# Shaping a nanobody against a STAS domain protein

The starting design was a 117-residue nanobody (VHH) that could not be placed reliably on its target, a STAS domain-containing protein from Gammaproteobacteria. All structures and binding effects described here were predicted by computation, not measured.

Target sequence: MTSIERFSEGALSIQETGTETTLTLRFQGKSIVRSANDALLPVILDTMERAAKQSLRLVLDFRGLTYMNSSSFAPIIKVLEKARMGEDHVTIIYSSEQKWQEVSFSALTIFQTQDGRITITGAYHDERTQ

Starting nanobody: EVQLVESGGGLVQPGGSLTLSCAASGFTISNSILAWYRQAPGKKRELVAYINVEGRKTYMKSVKGRFTISRDNAKNSVYLQMNSLRAEDTAVYYCAAFNLDDMRLYWGQGTLVTVSS

The predicted pose of the binder on its target:
Amino acid sequence: MTSIERFSEGALSIQETGTETTLTLRFQGKSIVRSANDALLPVILDTMERAAKQSLRLVLDFRGLTYMNSSSFAPIIKVLEKARMGEDHVTIIYSSEQKWQEVSFSALTIFQTQDGRITITGAYHDERTQ
Amino acid sequence: EVQLVESGGGLVQPGGSLTLSCAASGFTISNSILAWYRQAPGKKRELVAYINVEGRKTYMKSVKGRFTISRDNAKNSVYLQMNSLRAEDTAVYYCAAFNLDDMRLYWGQGTLVTVSS
């Protein structure tokens, strides 16, 4: 499976991978970007548009983040609002093992749909490797 | 202390109307996404309506055209106007606020709405 780097600045990197059904952006490191709507939103929206054209689910995977400043949530909220008003299929994956992610990302469940078009999912690391 | 306090629930006949109110204290709602949820007996809590910081509103299909969410930042309050009520609207209704200043989702304690003859 080929991983494509879509963003690299400071301590943050974003890798894109795809399957026959999904396009995934995996966030790794620390997001301290001060103008996140300028830096991150174009990357996410471009991937969202490509996923929609191919009838794929956009997956935003935040499990590799150890920190995210408040401004980095703005593009995520904008993407979820756009998906809510449209027909896009979006999944947010966050780490339930990181308390800050559980607190902040579980709040995004306000955007979930009952039909599963938009899902917000907490995940755990494999407990056998602890 | 952050609080959301709902009011306006009660017993109403089918076809009737109710206005739910939710007053926030301990924070200002101006930078919050606000929502109403409901939970009927034996069912999962479900989103009824939300209104974002700019005032854009979203409704679940079964209430669109009958329910209206609104916000009044000056009164630090959010409202749900419910018209043409049906038996299936019977539920405990919860106010929720996603406060963008601290990135936390706050919940009220709920107010019961019963639609029955």

Residues are numbered sequentially along each chain, not by an antibody scheme. Mutations always belong to the binder, and each variant was built on, and compared with, the current lead.

## CDR3 and the target's 103–111 helix

The first variant carried F98L in CDR3, the third binding loop. Without a settled pose, F98 had no assignable partners. The predicted interface was far better than the starting one, and this variant became the current lead. L98 packed against target A107 and I110, suggesting that leucine fitted a hydrophobic patch where the larger, rigid ring did not.

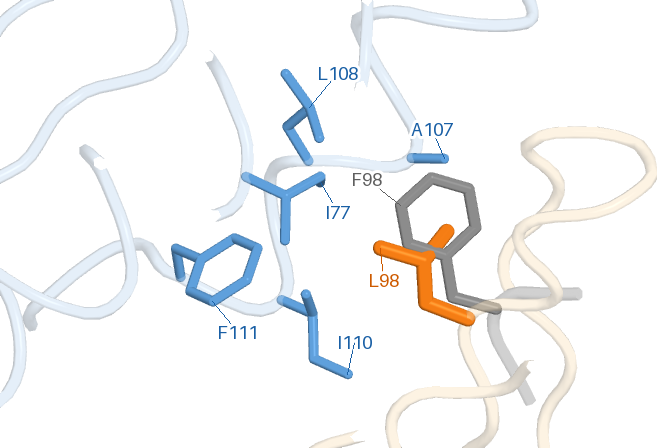
F98L beside target A107, I110 and F111, with the old side chain gray, the new one orange and target residues blue. Throughout, dashed lines are the polar contacts of just the one model drawn; some don't hold up in repeat predictions, and the text doesn't count them.

R104N replaced a CDR3 arginine that lay against target V103. The swap was predicted to leave a weaker binder, so R104 stayed. Asparagine only grazed target V103 and A107, perhaps because it lacked arginine's long aliphatic stem.

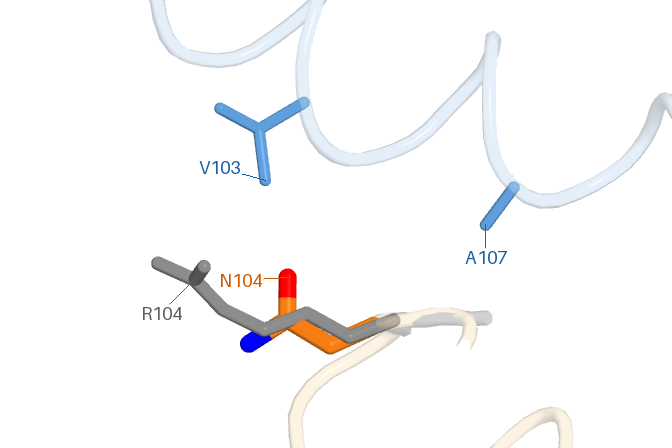
R104N near target V103 and A107.

## The three loops, from target F73 to M85

S32A in CDR1, K57T in CDR2 and M103I in CDR3 came together. Neither S32 nor K57 had a steady partner, while M103 packed against target F73, S104 and L108. The combination was expected to raise affinity and became the current lead, carrying F98L forward.

I103 kept only target F73, A32 made no steady contact, and T57 brushed target M85. Elsewhere, binder I33 gained packing with target E81, binder Y50 met target M85, and binder T58 hydrogen-bonded to target R84, while binder Y37 left target I110. The nanobody seemed to have settled toward the target's 81–85 stretch, though this variant alone could not credit any one mutation.

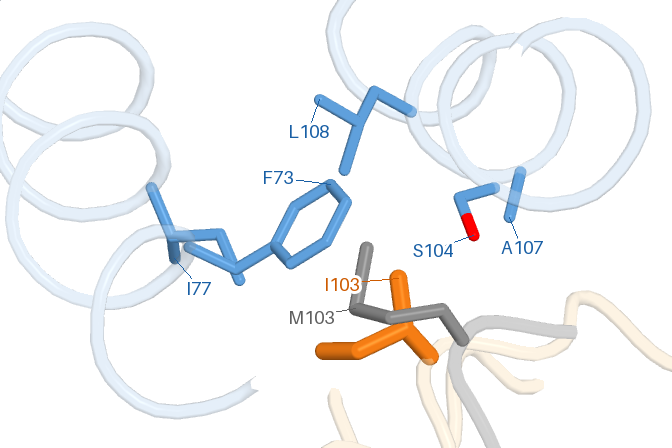
M103I among target F73, I77, S104 and L108.

I103T, R104L and L105F altered consecutive CDR3 residues. I103 had rested on target F73, R104 now only skimmed target V103 and A107, and L105 covered target A107 and I110. This variant was dropped, with far worse predicted binding. No reliable pose remained, so contacts could not show which mutation was responsible.

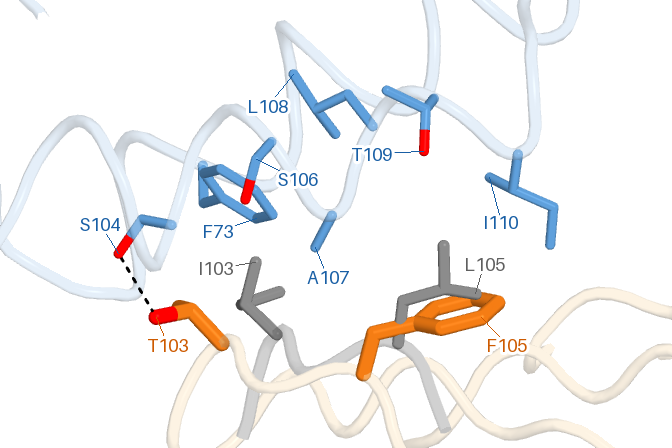
I103T and L105F with target F73, A107 and I110.

Next came R56T, T58V and L98A. In CDR2, R56 and T58 both touched target M85, with T58 also bonded to target R84; L98 sat against target A107, I110 and F111. With these mutations, binding was predicted to be badly compromised. T56 retained its contact, but V58 lost the hydrogen bond and A98 reached only target I110. Binder I33 and Y50 also lost packing. Removing a hydroxyl and hydrophobic bulk may have loosened both patches.

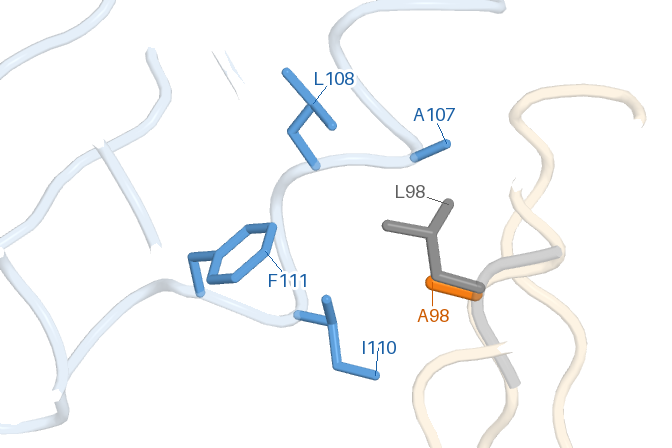
L98A facing target A107, I110 and F111.

I103M put methionine back in place of the isoleucine on target F73, leaving A32 and T57 as they were. The modelled interface was far worse than the current lead's. Methionine reached target F73, I77 and S104, yet the contacts recently gained by binder I33, Y50 and T58 vanished, and binder Y37 returned to target I110. This isolated position 103 and suggested that isoleucine helped seat the whole nanobody, despite touching less of the target itself.

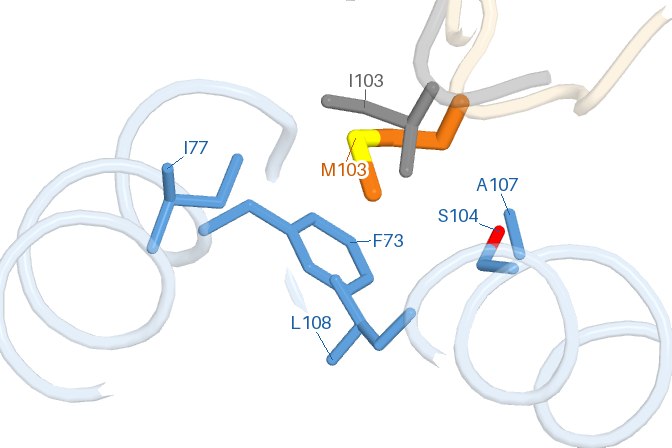
I103M beside target F73, I77 and S104.

N52K, L98V and R104V changed a CDR2 asparagine hydrogen-bonded to target E81, the leucine on target A107, I110 and F111, and the arginine skimming target V103 and A107. Swapping them in was predicted to leave a far weaker binder. The complex had no dependable pose. Lysine might in principle pair with glutamate, but any such benefit was not evident in this combination.

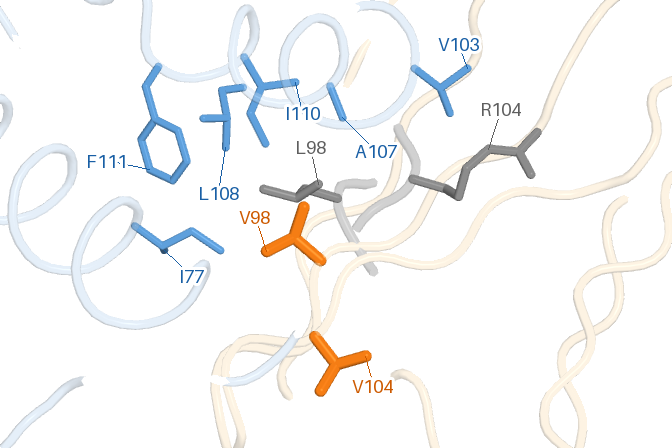
L98V and R104V with target V103, A107, I110 and F111.

## Around target R84 and I110

T58D, R104F and L105S replaced the threonine on target R84 and M85, the arginine near target V103, and the leucine on target A107 and I110. Together they were expected to lower affinity. D58 formed a salt bridge with target R84, S105 hydrogen-bonded to the backbone of target A107, and F104 grazed that alanine. Binder L98 also reached target L108. These gains apparently did not repay the packing lost at binder positions 58 and 105.

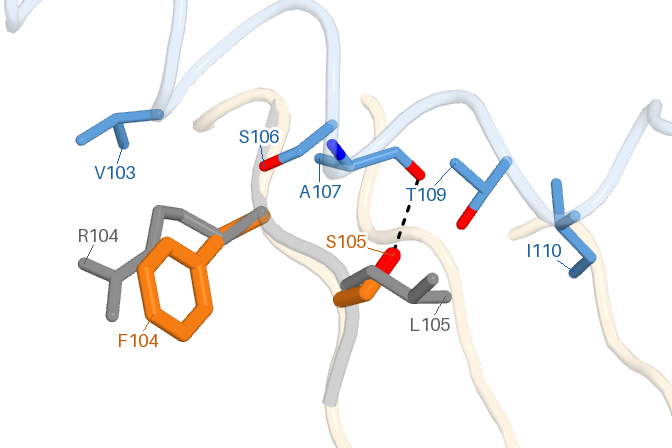
L105S and R104F near target V103, A107 and I110.

R56I, T58V and L98I revisited the CDR2 pair at target R84 and M85 and the leucine on target A107, I110 and F111. The variant was set aside, predicted to bind far worse. I56 and V58 still packed, though without the hydrogen bond, and I98 held only target I110. Binder I33 and Y50 lost contacts as well. Isoleucine branches closer to the backbone than leucine and may have fitted poorly, but its effect was not isolated.

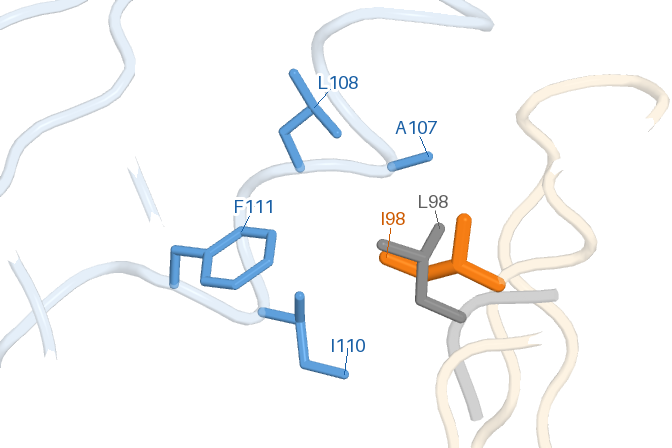
L98I against target A107, I110 and F111.

L105N changed only the leucine lying across target A107 and I110. Binding was expected to suffer greatly. N105 kept the alanine contact but lost the isoleucine, and across the interface binder Y50 and T58 lost contacts in the target's R84–M85 region. A hydrophobic side chain here probably helped steady the entire pose.

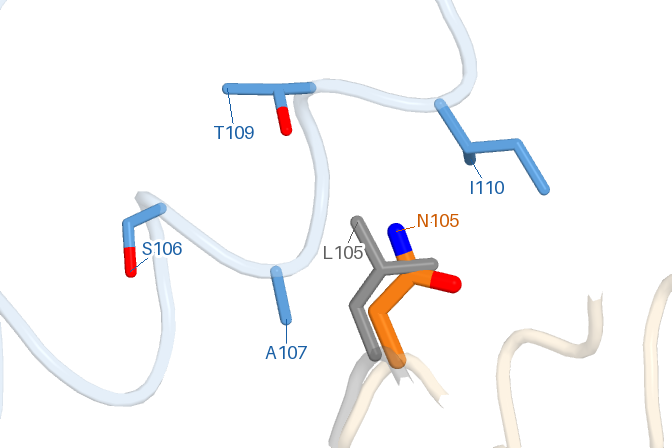
L105N beside target A107 and I110.

Y50W, T58Y and L100F introduced larger aromatics. Y50 had hydrogen-bonded to target E81 and packed against target R84, M85 and F111; T58 bonded to target R84, and L100 touched target I77. The computed interface was worse than the current lead's. W50 lost the hydrogen bond and target M85, Y58 merely brushed target R84, and F100 kept its partner. The missing polar bonds offered a plausible explanation.

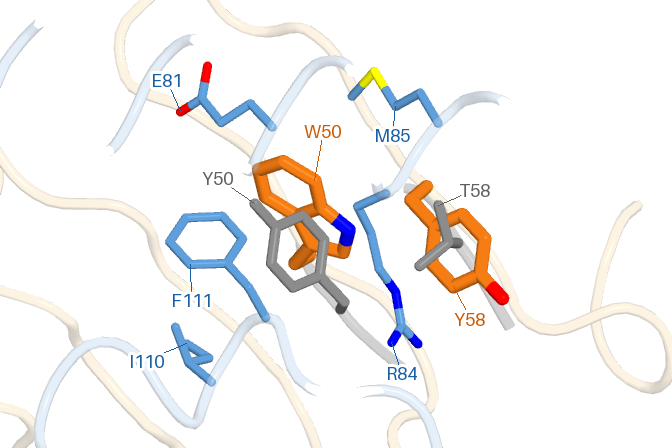
Y50W and T58Y with target E81, R84, M85 and F111.

## Along the helix bearing target F73, I77 and E81

I103L exchanged the isoleucine on target F73 for its isomer. The exchange was predicted to give a much weaker binder. L103 still touched target F73, but binder I33 lost its packing with target E81, and binder Y50 with target R84 and M85. As with methionine, hydrophobicity alone seemed insufficient, and side-chain shape probably influenced how the other loops sat.

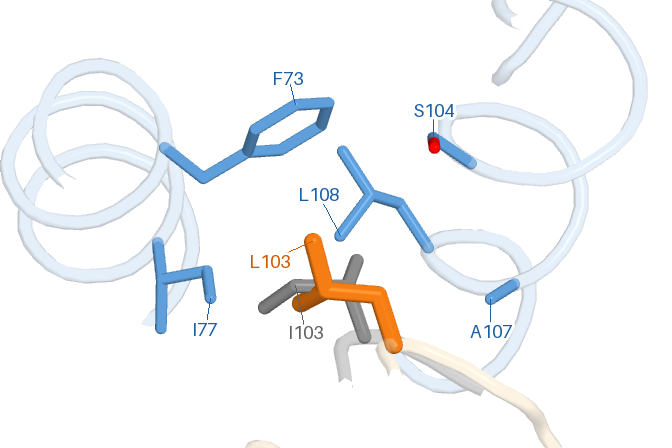
I103L among target F73, I77 and L108.

I33T, R56T and T58V altered the CDR1 isoleucine on target E81 and F111 along with the CDR2 pair at target R84 and M85. The set was expected to reduce affinity. All three new residues made only glancing contact, and binder Y50 lost its bond to target E81. Framework residues Y37 and R45 gained hydrogen bonds to target I110 and Q114, respectively, apparently without compensating for the loosened loops.

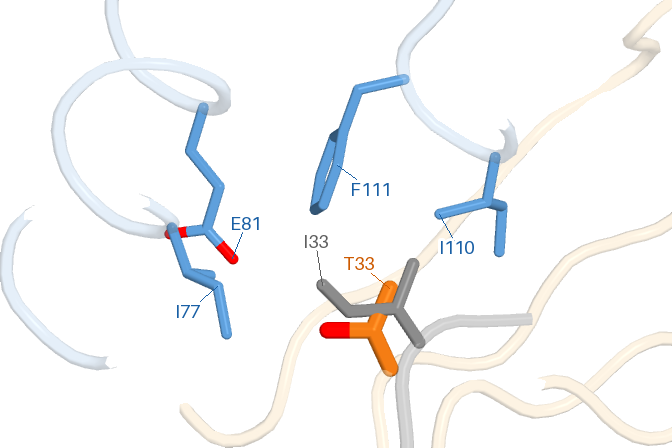
I33T near target E81, I110 and F111.

L100N placed an amide where a CDR3 leucine had packed against target I77. This variant was discarded, its modelled binding far worse. N100 scarcely reached that isoleucine, and binder Y50 lost target M85. A polar group was probably a poor partner for a purely hydrocarbon side chain.

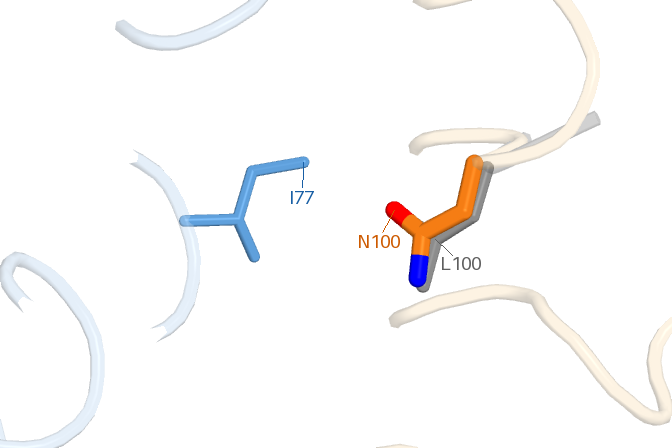
L100N beside target I77.

L100V shortened the same leucine on target I77 while keeping it nonpolar. Binding was predicted to be compromised. V100 held the contact, but binder I33, Y50 and T58 each lost an interaction with the target's 81–85 stretch. The setback was smaller than with asparagine, suggesting that both hydrophobicity and reach mattered.

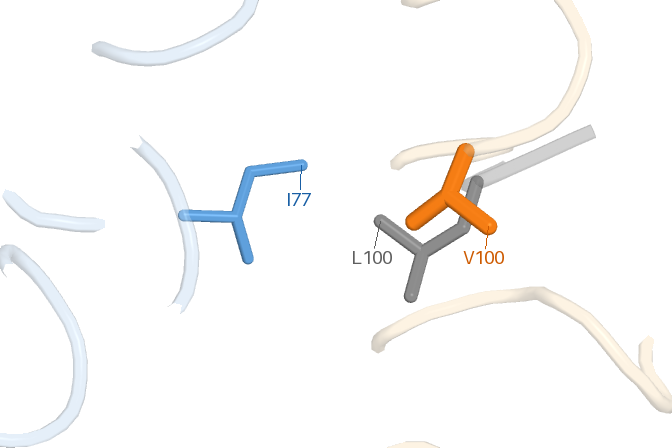
L100V beside target I77.

I103A trimmed the side chain on target F73 to a methyl group. The predicted interface fell far below the current lead's. Alanine still touched target F73, but binder I33 lost target E81 and binder T58 lost target R84 and M85. Once again, the local contact survived while distant ones gave way, consistent with a positioning role for isoleucine.

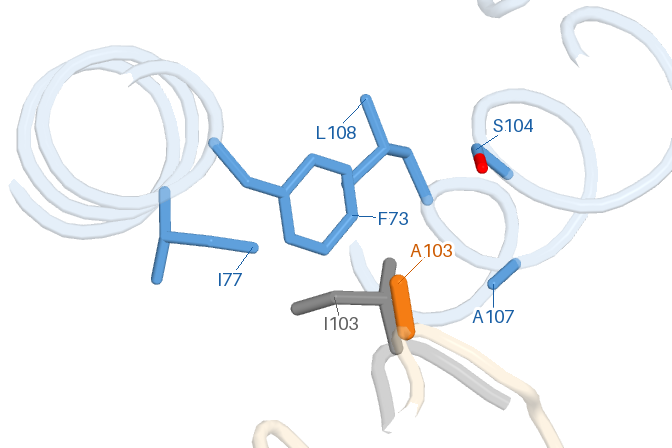
I103A with target F73, I77 and L108.

## Target E81 and the 107–111 patch

I33L, T58S and L105R spanned all three loops. I33 had touched target E81 and F111, T58 target R84 and M85, and L105 target A107 and I110. Making these swaps was predicted to weaken the binder greatly. L33 kept only target F111, S58 barely met its partners, and R105 traded target I110 for a hydrogen bond to target T109. Binder Y50, N52 and L98 also lost interactions, so the damage appeared widespread and could not be assigned to one mutation.

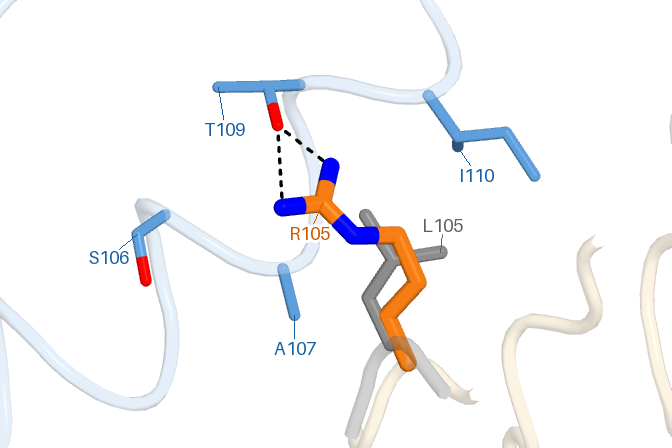
L105R near target A107, T109 and I110.

I33T on its own replaced the isoleucine against target E81 and F111. It was expected to lower affinity sharply. T33 gained a hydrogen bond to target E81 but lost the packing, while binder Y50 lost its own bond to that glutamate and its contact with target M85. The new bond probably could not replace a nonpolar fit. The contacts did not clearly explain why I33T had cost less alongside R56T and T58V.

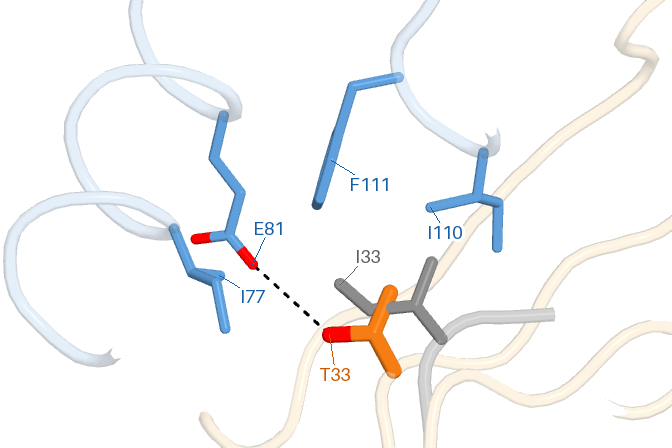
I33T with target I77, E81, I110 and F111.

## The whole interface

The best design carried S32A, K57T, F98L and M103I. It had a confidently modelled interface and was predicted to bind far better than the starting nanobody.

Final sequence: EVQLVESGGGLVQPGGSLTLSCAASGFTISNAILAWYRQAPGKKRELVAYINVEGRTTYMKSVKGRFTISRDNAKNSVYLQMNSLRAEDTAVYYCAALNLDDIRLYWGQGTLVTVSS

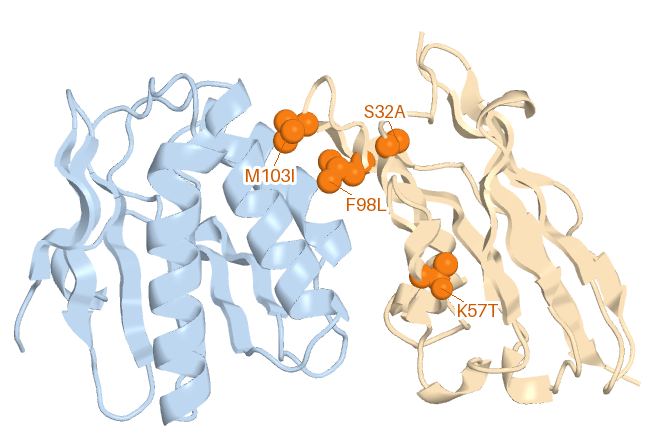
The final complex, with the target pale blue, the binder pale orange and the side chains changed by S32A, K57T, F98L and M103I as orange spheres.

The predictions favored aliphatic CDR3 side chains of particular shapes: leucines at binder positions 98 and 105 over target A107 and I110, leucine at 100 against target I77, and isoleucine at 103 against target F73. Binder A35 added packing with target I110, and arginine was preferred to asparagine at binder position 104.

Around target E81, R84 and M85, they favored packing combined with well-placed hydrogen bonds. Binder I33 supplied nonpolar bulk, Y50 and N52 bonded to target E81, and binder T58 bonded to target R84 while binder R56 lay against target M85. The evidence for these CDR2 residues was less direct, since none was mutated alone. Binder E54 sat near the like charge of target E81, an untested possible liability.

The predictions argued against polar replacements at binder positions 33, 100 and 105, phenylalanine at 98, and treating hydrophobic residues as interchangeable at 100 or 103. They favored keeping both target helices engaged at once over gaining a new hydrogen bond, salt bridge or framework contact at the cost of that fit.